Q: The target is the ribonuclease P protein component of an Alphaproteobacteria bacterium: MGRKLETLKVRTDFLRVAGGGRRAAGRGLVVQAAPRPHQPSGAARIRVGFTASRKVGNAVVRNRAKRRLRAAAASVLPALGQPGTDYVLIARAGTADRPFAELVADLEAALRRIGGGGAPRPSGAGRASLSHEASGEAHQARH

The starting binder is a nanobody: DVQLQASGGGSVQAGGSLRLSCVASQNILDDDVMGWYRQVPGSQRERVALIMDDATLYAGSVEGRFTISRDNAKNSIYLQMNNLKPEDSAVYYCRALDDGEYWGQGTQVTVSS

Where do they meet?

A: Numbering each chain sequentially, the binder's CDR2 lies against target helix residues R11 and L15. CDR1 reaches L15, A18 and R54, and CDR3 meets R23, S53, K55 and R92. All structures and binding effects here are computed, not measured. Each design is compared with the baseline, the best so far.

Q: Take I to P at position 51 in CDR2, with D to E at 99 in CDR3. I51 grazes target L15, and D99 forms a salt bridge with target R92. How does this design stack up?

A: Behind the baseline in predicted binding, with no reliable pose. Proline may distort the backbone, or the longer glutamate may misplace its charge.

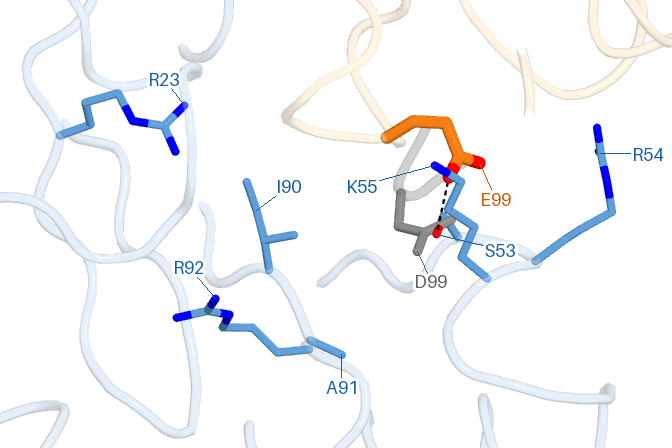
D99E near target K55 and R92, with the old side chain gray, the new one orange and target residues blue. Throughout, dashed lines are the polar contacts of just the one model drawn; the text counts only contacts that most of the models share.

Q: What happens to affinity with V to W at 33 in CDR1 and D to E at 53 in CDR2? V33 rests on target L15 and A18, and D53 pairs with target R11.

A: Predicted affinity falls, and the binder's placement is uncertain. Tryptophan may crowd the helix, though either mutation could be responsible.

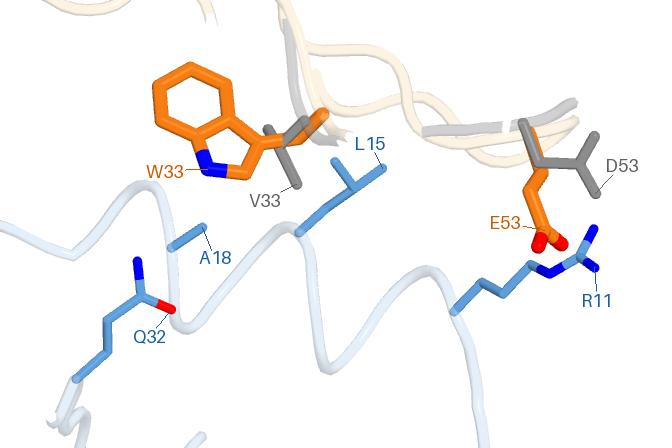
V33W and D53E overlaid on the baseline pose, near target R11, L15 and A18.

Q: What would you expect from I to Y at 28 in CDR1, with D to G at 99? I28 brushes target R54, and D99 pairs with target R92.

A: Expect weaker binding, with no trustworthy pose. Glycine cannot form the salt bridge, but the tyrosine may contribute too.

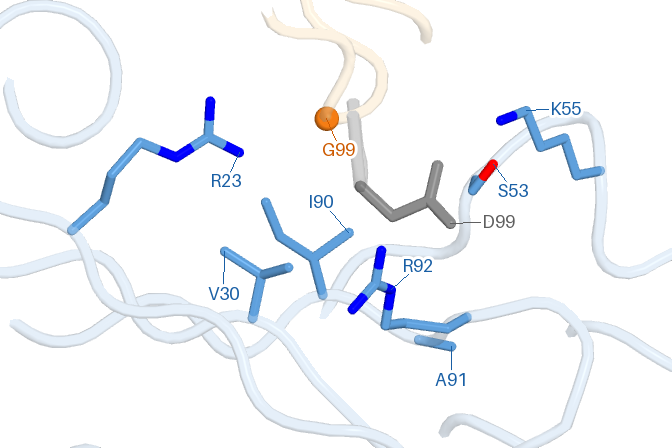
D99G overlaid on the baseline pose, near target K55 and R92.

Q: CDR2's L57 leans on target L15. Does L to F there gain or lose affinity?

A: It loses predicted affinity, and no clear pose emerges. A rigid ring may fit this helix less well than leucine.

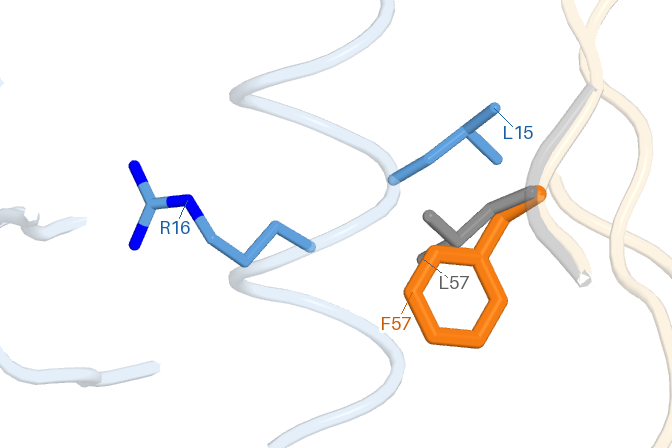
L57F overlaid on the baseline pose, beside target L15 and R16.

Q: CDR1's L29 lies against target R54. Does L to D at 29 change the complex's stability?

A: No, predicted stability is about the same. D29 keeps the contact and adds a salt bridge to R54, while the pose shifts and binder D31 pairs with target R11. The cost of stripping water from these charges may cancel their attraction.

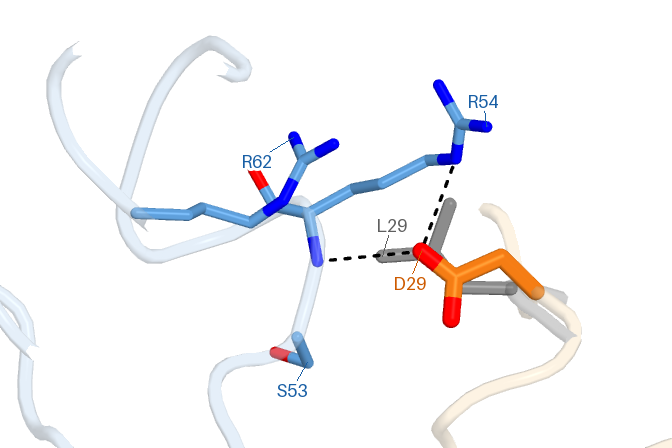
L29D near target S53, R54 and R62.

Q: CDR3's L97 only skims target A18 and R23. How does L to M at 97 look?

A: Promising: predicted binding improves, making this the baseline. In an adjusted pose, M97 settles against A18. Its flexible, unbranched chain probably reaches that small nonpolar residue more easily.

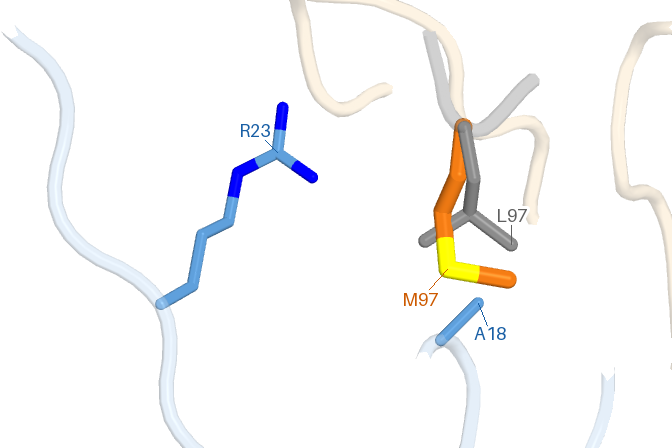
L97M beside target A18 and R23.

Q: CDR2's L50 sits on target L15. How does L to V at 50 compare?

A: It trails the baseline in predicted binding. V50 still touches L15, and in a shifted pose binder D32 pairs with target K55 while framework R47 hydrogen-bonds to target R16's backbone. These apparently cannot compensate for a shorter nonpolar side chain.

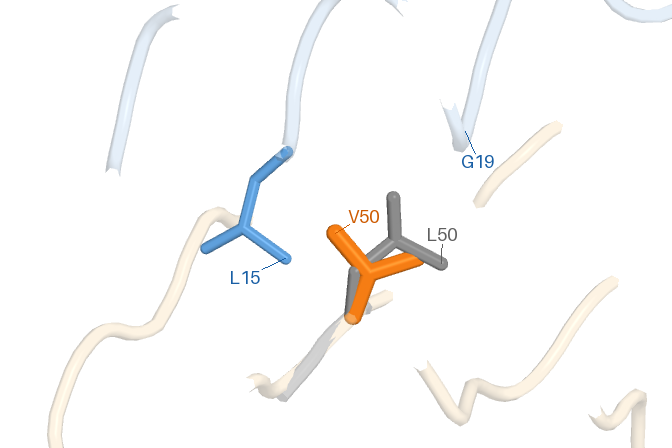
L50V near target L15 and G19, with the old binder overlaid on the new pose.

Q: CDR3's E101 makes slight contact with target R23. What happens with E to K at 101?

A: Predicted affinity falls sharply, leaving no dependable pose. The positive lysine is plausibly repelled by this arginine-rich surface.

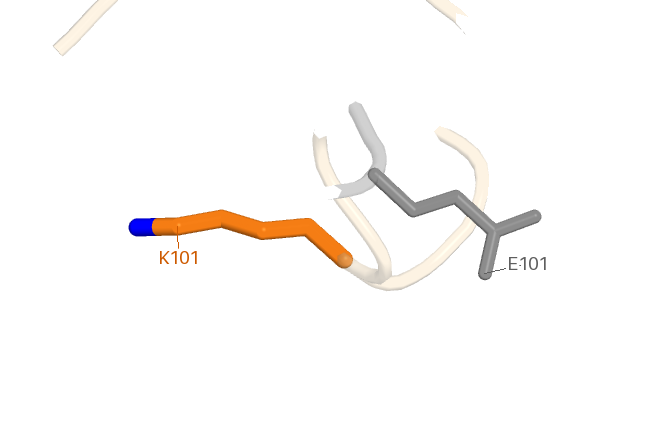
E101K overlaid on the baseline pose, with no target residue close enough to draw.

Q: Binder D99 now forms salt bridges with target K55 and R92, plus a backbone hydrogen bond to R23. What would you expect from D to Q there?

A: Weaker binding, by the prediction. Q99 keeps the backbone bond but loses the salt bridges. The pose moves, with binder D31 bonding to target R54's backbone and D32 pairing with K55, yet the lost charge at 99 seems to matter more.

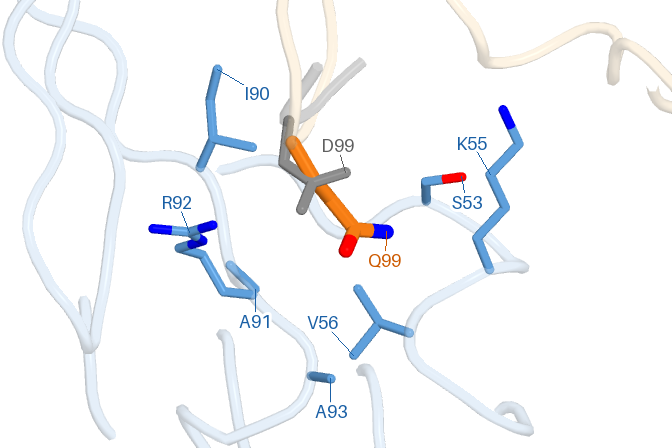
D99Q near target K55 and R92.

Q: Does L to F at 50, with I to G at 51, gain or lose affinity? L50 rests on target L15, which I51 grazes.

A: It loses a great deal of predicted affinity, and the pose is unresolved. The ring may crowd L15, or glycine may loosen CDR2.

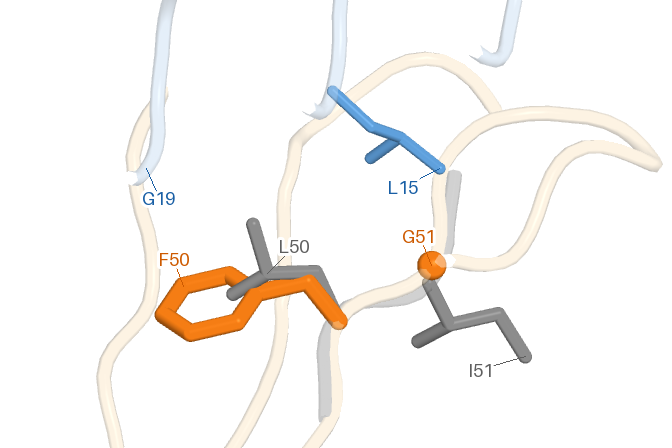
L50F and I51G overlaid on the baseline pose, near target L15 and G19.

Q: CDR3's R95 brushes target A18 and G19. Does R to W at 95 alter the association's stability?

A: Modelled stability stays about level. W95 lies against A18, and as the pose shifts binder Q26 engages target R54. However, binder M97 moves from A18 to R23, and D98 loses its backbone bond to R23, so gains and losses may offset.

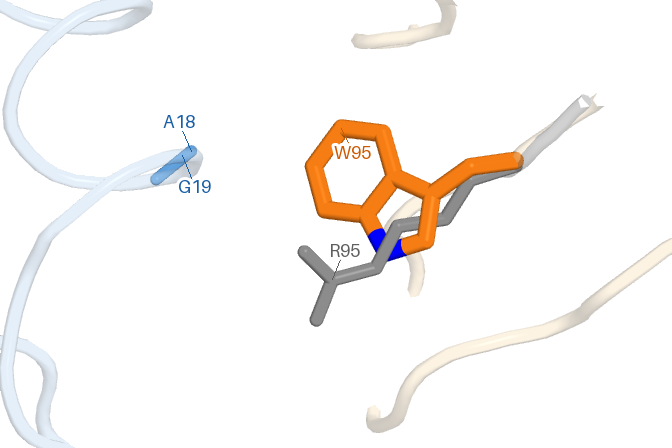
R95W near target A18 and G19, with the old binder overlaid on the new pose.

Q: CDR1's D30 has no consistent target contact. How does D to Q at 30 look?

A: Poor; predicted binding deteriorates. The pose shifts and Q30 just reaches target R54. The contacts don't explain the loss, though the aspartate may have attracted the positive surface from a distance.

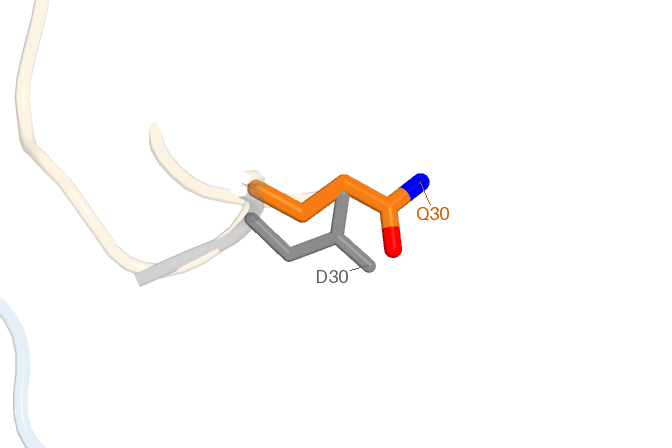
D30Q with the old binder overlaid on the new pose and no target residue close enough to draw.

Q: How does L to I at 50, with T to F at 56, stack up in CDR2? L50 contacts target L15, and T56 skims target T12 and L15.

A: Far behind in predicted binding, with no credible pose. Isoleucine branches near the backbone, like valine, and may fit poorly, but the bulky phenylalanine could also be responsible.

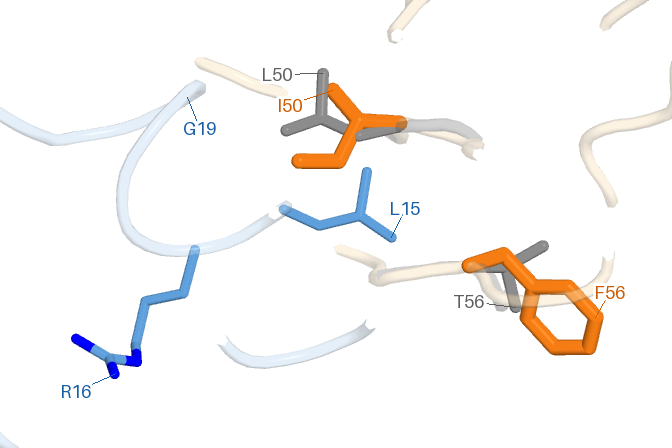
L50I and T56F overlaid on the baseline pose, near target L15, R16 and G19.

Q: What happens with L to F at 29 and E to D at 101? L29 lies against target R54, and E101 grazes target R23.

A: Predicted affinity rises, and both mutations join the baseline. The pose shifts: F29 spans target R54 and K55, D101 presses against R23, and binder D32 hydrogen-bonds to target S53. An aromatic face can suit long cationic side chains, and aspartate preserves the negative charge, but neither mutation can be credited alone.

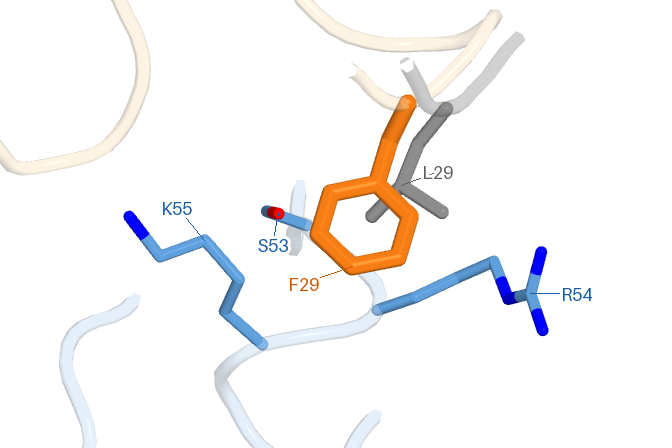
L29F beside target S53, R54 and K55.

Q: CDR2's M52 touches target R11, F14 and L15. What would you expect from M to R at 52?

A: Expect much stronger binding; this becomes the baseline. R52 keeps only the L15 contact, and binder D53 no longer rests against R11. Arginine's nonpolar stem can lie along leucine, but the contacts don't explain so large a gain.

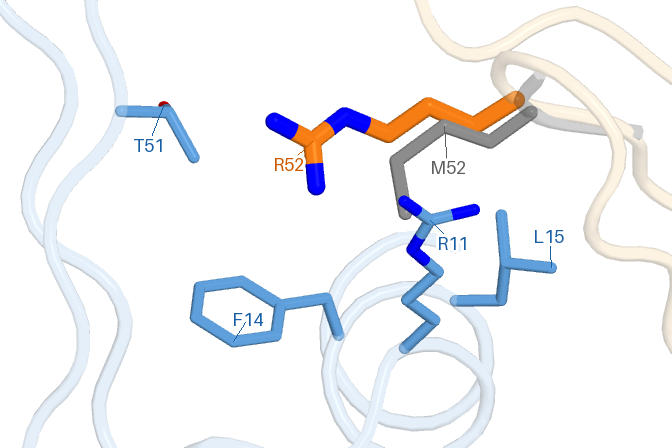
M52R near target R11, F14, L15 and T51.

Q: Which design is best overall?

A: The one carrying L29F, M52R, L97M and E101D, with a confidently modelled interface and far better predicted binding than the start: DVQLQASGGGSVQAGGSLRLSCVASQNIFDDDVMGWYRQVPGSQRERVALIRDDATLYAGSVEGRFTISRDNAKNSIYLQMNNLKPEDSAVYYCRAMDDGDYWGQGTQVTVSS

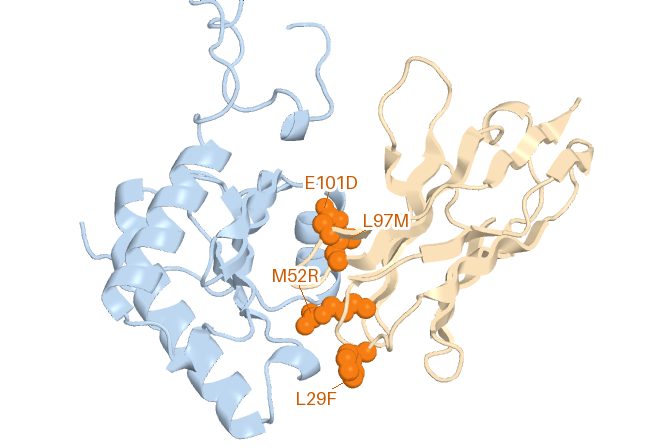
The final complex, with the target pale blue, the binder pale orange and side chains differing from the start as orange spheres.

Q: What does this target want from a binder?

A: The predictions favor nonpolar contact along its helix, flanked by acidic residues. Binder V33, L50 and L57 cover target L15, joined by arginine in preference to methionine at 52, while flexible M97 covers A18 and G19. Binder D54 pairs with target R11, D98 with K55 and D99 with R92. CDR3's backbone hydrogen-bonds to R23, with D101 alongside, and F29 lies across R54 and K55.

They disfavor shortening L50, putting phenylalanine at 57, neutralizing D30 or D99, and placing lysine at 101. An extra salt bridge, as at 29, does not by itself guarantee better predicted binding.